The target was a YgjP-like metallopeptidase domain-containing protein.

Target sequence: MTEPDRKRAFKDRVHHWSEKLGVDVVWLGVRPMRNKWASCSTNGYLNFSTDLLGLRQELWDYVIVHELLHFFIPNHGKLWKSLMRAHLGEYEAHEIELKKIVHDFALQQSRQR

Starting nanobody, numbered sequentially rather than by an antibody scheme: EVQLVESGGGLVQPGRSLTLSCAASGFPVSKRAMGWYRQAPGKQRELVAAIWLVIIYYIDSVRGRFTISRDNAKNSIYLQMNSLRPEDTALYYCARITGGFNNLDAVKYWGQGTQVTVSS

A model of the two together, with the target as the first chain:
Amino acid sequence: MTEPDRKRAFKDRVHHWSEKLGVDVVWLGVRPMRNKWASCSTNGYLNFSTDLLGLRQELWDYVIVHELLHFFIPNHGKLWKSLMRAHLGEYEAHEIELKKIVHDFALQQSRQR
Amino acid sequence: EVQLVESGGGLVQPGRSLTLSCAASGFPVSKRAMGWYRQAPGKQRELVAAIWLVIIYYIDSVRGRFTISRDNAKNSIYLQMNSLRPEDTALYYCARITGGFNNLDAVKYWGQGTQVTVSS
């Protein structure tokens, strides 16, 4: 699958979740980002890192739902965790995997000589 | 076509109660973030209460006095206002919300408003 094809598939996945969670996304971008997977403004503007495009759909779903819930839930308390589990099941494994991917990217950058 | 129609406003004495209603059409209220906002004369419109999924939010000045609720069968939201005070006097708006509750630009649709006046 080409990068433009993966970008379209990712955006379709964001729209799937936005409809399921009842969150209206005003603007959706996929762009290079430093040190984060996603960002959201209070205006409904949503951006995701192009680094996600090479990852599998379960990791997409984690990042998408994580960000969409923050439209209305500002922290990672019991309510946020309960909704993540209701929609994604055992999401904690995906969180751990994404942290490892970021760590591995940082190690690669520190080894450039 | 999306429409939000508020009703139930009026003139009441301090300490009394009113129930505001908002009938929605064009989308199911159970599937969207909905809220009540108010605008007093000479002031900016402000959030009063919001409901999304199982989450309910109130501003501090109305917590314990106002209750937001939803009736999915009637596709409506309500605001039960108890122990009304003169400072609750405002035009009250029903809204469908896209993002942060304190950002008026995040409201996708507004109703026409219903006047609540609390006066001796």

All structures and changes in binding described here came from computation, not from measurement.

## Variant 1: N103Y

The starting nanobody served as the template. Its N103, in CDR3, hydrogen-bonded to target loop residues T42 and N43. Substituting tyrosine was predicted to leave binding about the same, and N103 was kept. The ring packed against T42, and the backbone hydrogen bond of binder G100 moved from target T42 to F71. New packing may have offset the lost polar contacts.

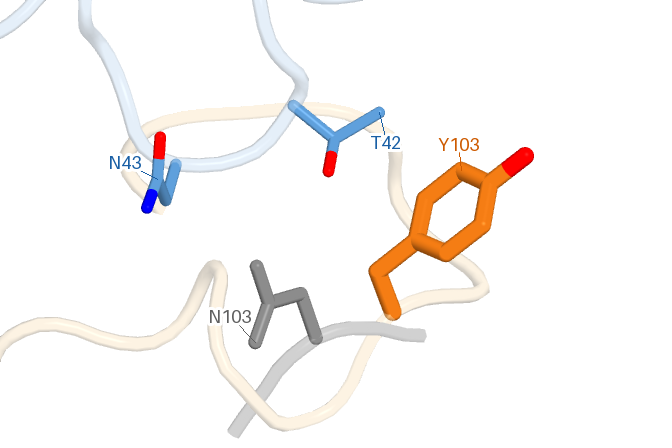
N103Y beside target T42 and N43, with the old side chain in gray, the new one in orange and target residues in blue. Here and below, any dashes link polar atoms that lie close in one sampled model; the discussion ignores those that don't recur across predictions.

## Variant 2: T98Y

Binder T98, a CDR3 residue resting against target D24, was changed to tyrosine. Predicted binding hardly moved, so the template stood. The tyrosine reached target V26 as well as D24, and binder G100 again switched partners from T42 to F71. There was evidently room for a ring, but little to gain from it.

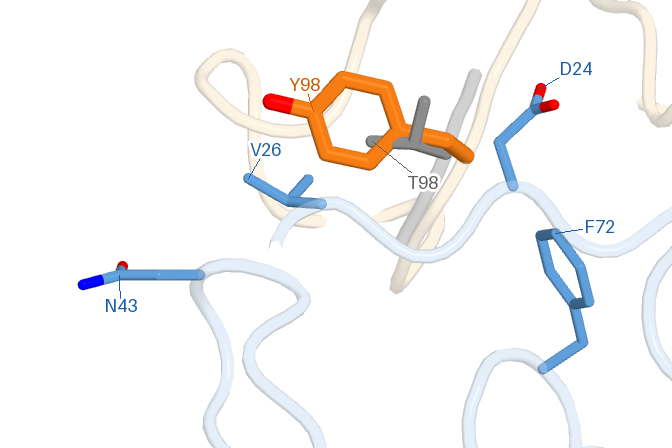
T98Y with target D24, V26, N43 and F72.

## Variant 3: A33I

In CDR1, A33 packed against F72 on a target helix. Replacing it with isoleucine was predicted to diminish binding, and alanine stayed. The variant could not be placed reliably on the target. A methyl group may fit beside F72 where a larger, branched side chain would crowd it.

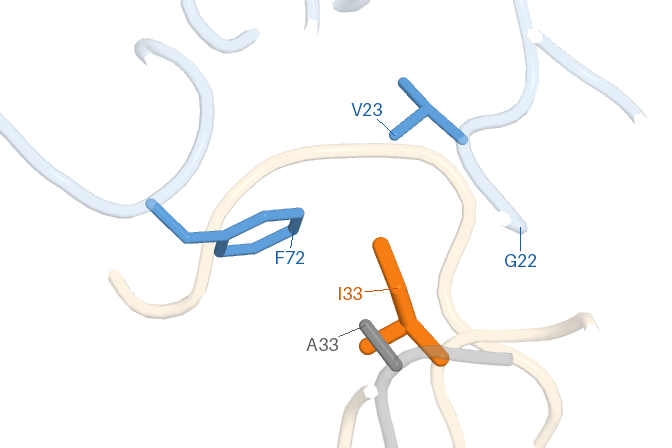
A33I near target G22, V23 and F72.

## Variant 4: T98G

Glycine at binder position 98 removed the threonine side chain that lay against target D24. This was predicted to boost binding, and the variant became the template. G98 only grazed target D24, F71 and F72, but contacts shifted elsewhere. Binder W52 traded target V23 for L83, binder L53 gained L21, binder I55 lost I73, and the G100 backbone bonded to F71 instead of T42. Glycine's flexibility may have let the binding loops settle more favorably.

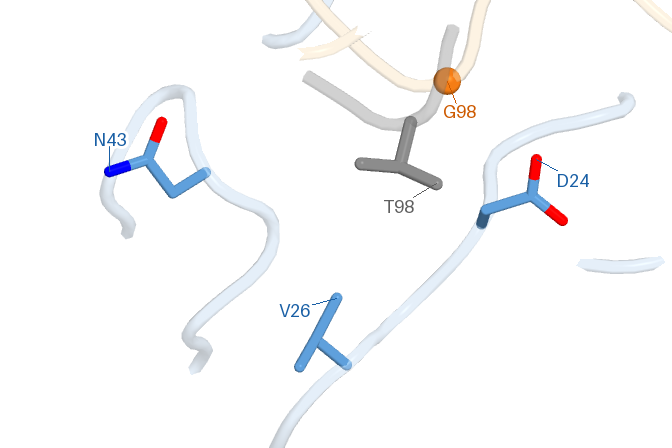
T98G with target D24, V26 and N43.

## Variant 5: L53V

L53 in CDR2, now touching the target's helical L21, was shortened to valine. The prediction was diminished binding, so leucine was retained. Valine made no consistent target contact, and binder N103 lost its hydrogen bond to N43, although binder W52 and I55 regained V23 and I73, respectively. Valine was probably too short to reach the hydrophobic surface at L21.

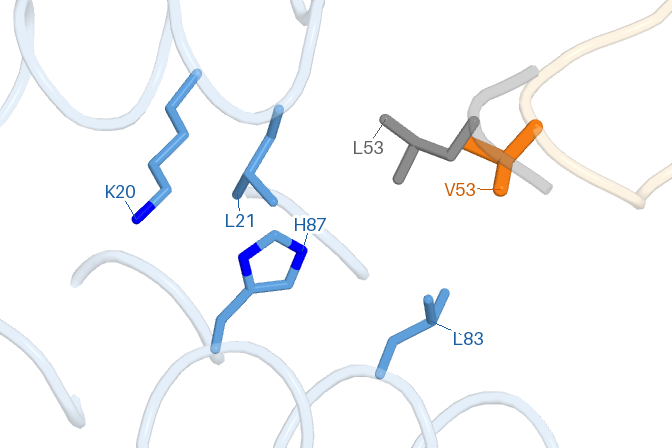
L53V among target K20, L21, L83 and H87.

## Variant 6: R32I

R32 in CDR1 formed salt bridges with target E19 and D24 and lay against G22. Isoleucine in its place was predicted to diminish binding greatly and was not adopted. No dependable model of the complex emerged. A short hydrocarbon side chain cannot pair with carboxylates, which likely accounted for the loss.

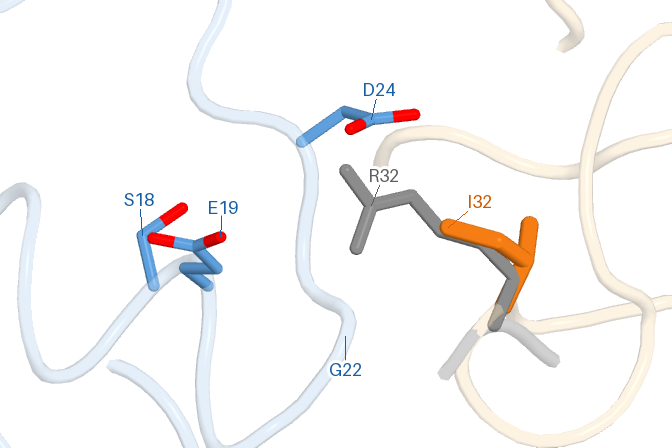
R32I beside target S18, E19, G22 and D24.

## Variant 7: R32F

The same binder arginine, spanning target E19 and D24, was next exchanged for phenylalanine. Predicted binding was again sharply diminished, and R32 remained. The bound arrangement was uncertain, but the two substitutions together suggested that neither aliphatic nor aromatic bulk could stand in for a long, positively charged side chain at this acidic patch.

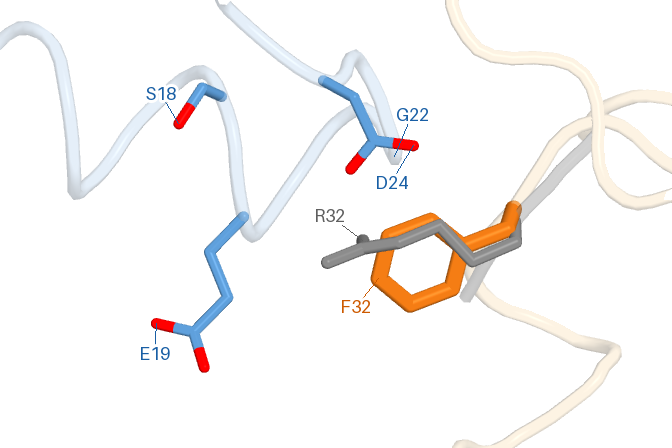
R32F beside target S18, E19, G22 and D24.

## Variant 8: I97V

I97 in CDR3, which only brushed target D24 and F72, was trimmed to valine. Binding was predicted to be essentially unchanged, and the template kept isoleucine. Valine made the same marginal contacts, so the missing carbon probably contributed little.

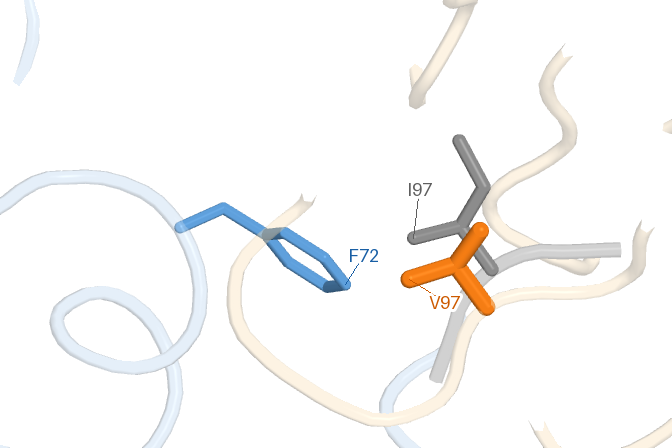
I97V next to target F72.

## Variant 9: G100A

Alanine added a methyl group to G100 in CDR3, whose backbone hydrogen-bonded to that of target F71. The substitution was predicted to diminish binding and was set aside. Modelling gave no clear placement for the variant. In this template, the close backbone approach to F71 may have been easiest with glycine.

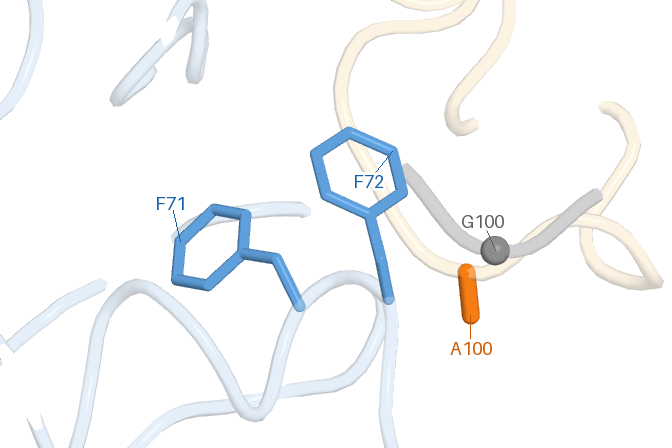
G100A with target F71 and F72.

## Variant 10: F101E

F101 in CDR3 packed against another aromatic residue, target F72. Changing it to glutamate was predicted to diminish binding severely, leaving the template as it was. No trustworthy complex was obtained. The substitution presumably both removed ring packing and brought a charge, costly to strip of water, up to a hydrophobic surface.

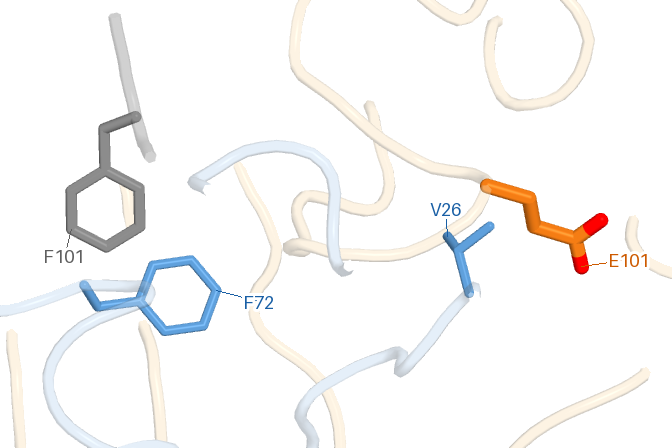
F101E laid onto the template's pose, with target V26 and F72.

## Variant 11: F101V

Valine was then substituted for the same binder ring facing target F72. This was also predicted to diminish binding, though less than glutamate, and F101 was kept. V101 still touched F72, while binder L53 lost contact with target L21. Hydrophobic character seemed to preserve part of the interaction, with the larger aromatic surface supplying the rest.

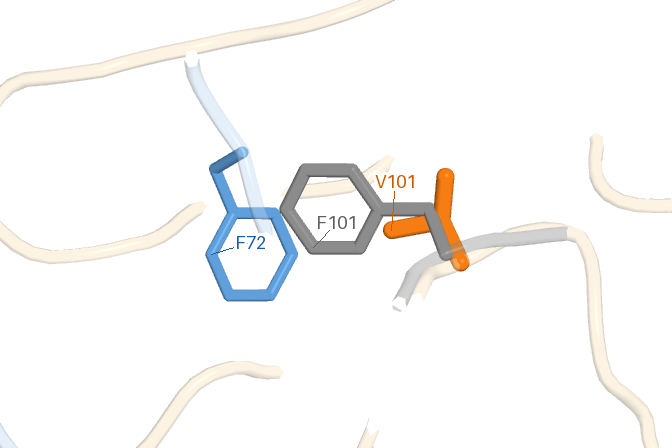
F101V beside target F72, with the old binder laid onto the new pose.

## Variant 12: W52R

W52 in CDR2 hydrogen-bonded to the backbone of target L21 and packed among L69, F72, I73 and L83. With arginine there, predicted binding was greatly diminished, so tryptophan stayed. The variant found no convincing position on the target. Arginine can donate hydrogen bonds, but its charged, flexible side chain was probably a poor replacement for a broad ring in these nonpolar surroundings.

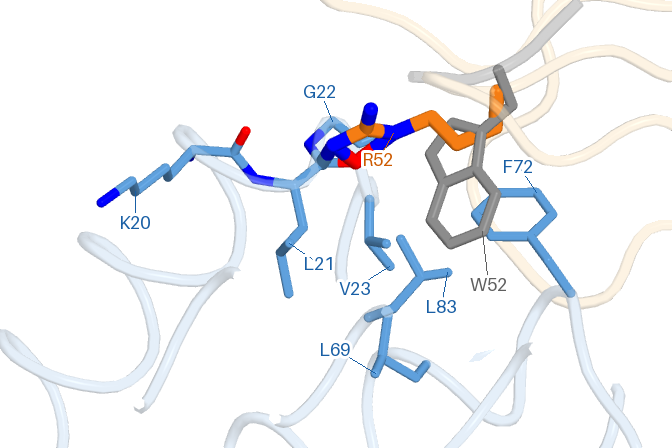
W52R among target K20, L21, G22, V23, L69, F72 and L83.

## Variant 13: G100D

Binder G100, the backbone partner of target F71, was changed to aspartate. The variant was predicted to diminish binding and was not carried forward. The hydrogen bond survived, so the contacts did not explain the result. Backbone strain or a charge near target F71 and F72 may have been responsible.

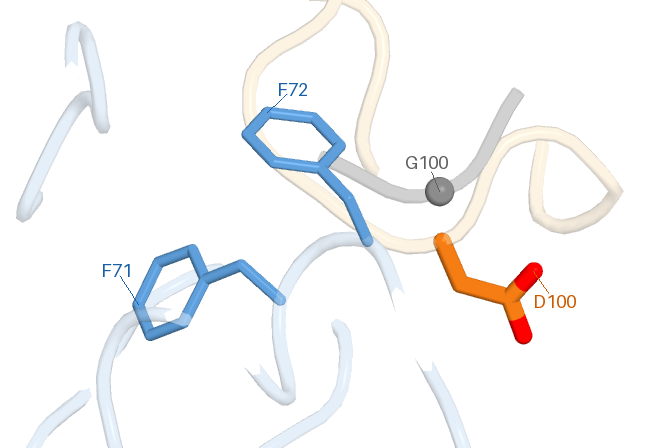
G100D with target F71 and F72.

## Variant 14: G99Y

G99 in CDR3 made only glancing contact with target T42, F71 and F72. Tyrosine at this position was predicted to boost binding, and it joined T98G in the template. Y99 packed against target V26, T42, N43, G44 and F71 and hydrogen-bonded to the N43 backbone. Target D24 gained a backbone hydrogen bond with binder G98 and a salt bridge with binder K108.

In exchange, binder W52 left L83, and binder G100 and N103 lost their hydrogen bonds to F71 and N43, respectively. Tyrosine offers both a flat ring and a polar hydroxyl, and covering this partly hydrophobic, partly polar patch apparently outweighed those losses.

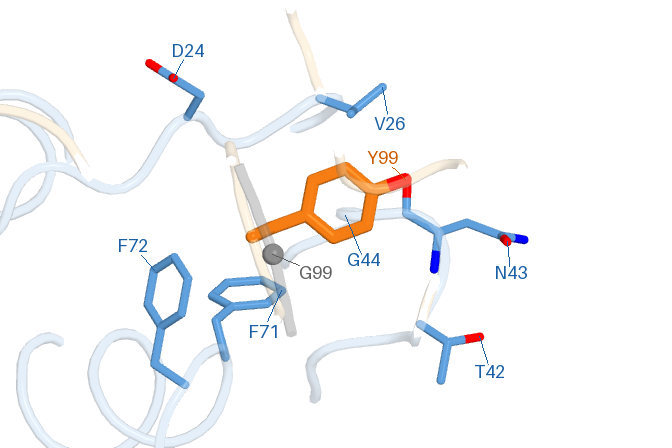
G99Y among target D24, V26, T42, N43, G44, F71 and F72.

## Variant 15: G100S

In the new template, binder G100 only skimmed target F71 and F72. Its replacement by serine was predicted to boost binding, and this variant became the template. Serine touched the same residues just as lightly, while binder R32 gained a hydrogen bond to the target E19 backbone and binder Y99 lost T42.

These contacts offered no clear explanation. With the backbone bond to F71 already gone, position 100 may have become free to accept a small side chain that steadied the loop. Alanine and aspartate had been tried before Y99 was present, so the effect of serine's chemistry could not be separated from that of its context.

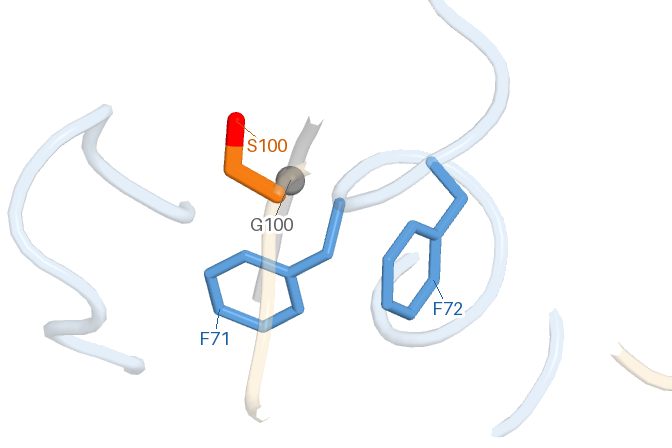
G100S with target F71 and F72.

## Variant 16: W52V

Valine replaced binder W52, which still bonded to the target L21 backbone and contacted L69, F72 and I73. Binding was predicted to diminish steeply, and the template was unchanged. V52 reached only F72. Binder R32 also lost its bond to the E19 backbone, L53 its packing against target L83, and K108 its salt bridge to target D24. Taken with W52R, this suggested that the site needed the size and hydrogen-bond donor of tryptophan as well as its hydrophobicity.

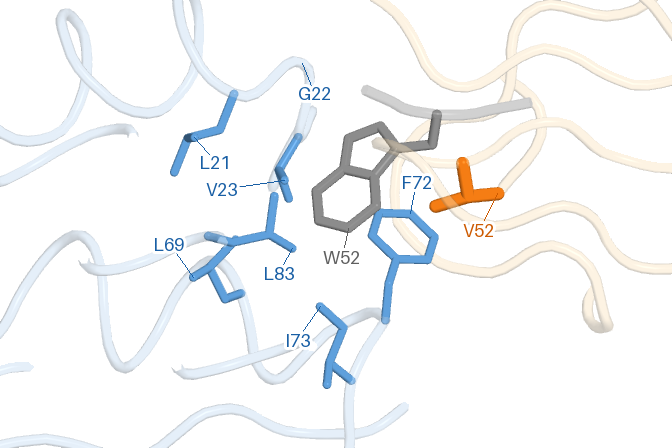
W52V among target L21, G22, V23, L69, F72, I73 and L83.

## Variant 17: I55V

I55 in CDR2, lying against target I73 and L79, was shortened to valine. No appreciable change in binding was predicted, and isoleucine was retained. Valine kept L79 but lost I73, a contact that seemed to matter little.

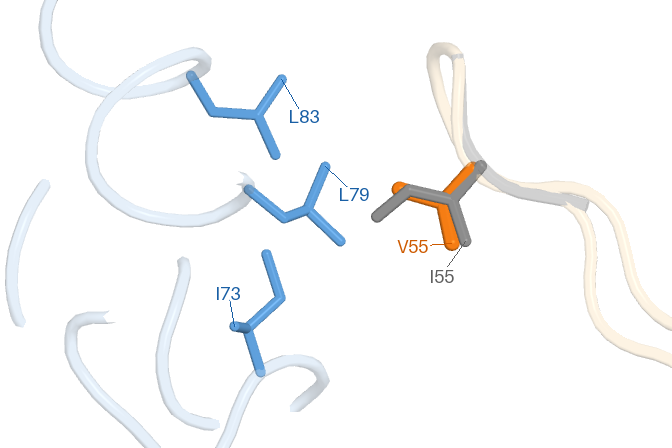
I55V near target I73, L79 and L83.

## The final design and its interface

The best design combined T98G, G99Y and G100S. It was predicted to bind far better than the starting nanobody, although its interface was modelled with only moderate confidence.

Final sequence: EVQLVESGGGLVQPGRSLTLSCAASGFPVSKRAMGWYRQAPGKQRELVAAIWLVIIYYIDSVRGRFTISRDNAKNSIYLQMNSLRPEDTALYYCARIGYSFNNLDAVKYWGQGTQVTVSS

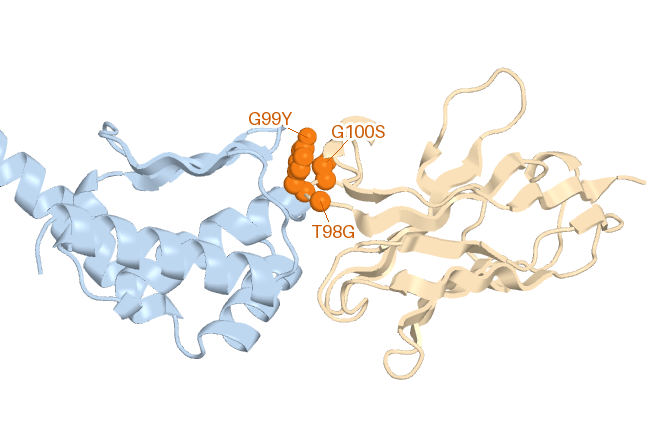
The final complex, with the target in pale blue, the binder in pale orange and side chains that differ from the start as orange spheres.

The predictions favored a binder that covered the target's hydrophobic surface around F72 and paired with the acidic residues nearby. On the binder, this meant tryptophan at 52, an aromatic ring at 101, leucine's reach at 53 and a small residue at 33. Arginine at 32 bridged target E19 and D24, with binder R96 and K108 also engaging D24. In CDR3, the preferred run was glycine at 98, tyrosine at 99 against target V26, N43, G44 and F71, and, alongside that tyrosine, serine at 100.

The substitutions tried at binder positions 55, 97 and 103 made little predicted difference. The computed results argued most strongly against replacing R32 with a hydrophobic residue, putting a charge at 52 or 101, or shrinking W52. They also disfavored valine at 53 or 101, added bulk at 33 and, at least without Y99, alanine or aspartate at 100.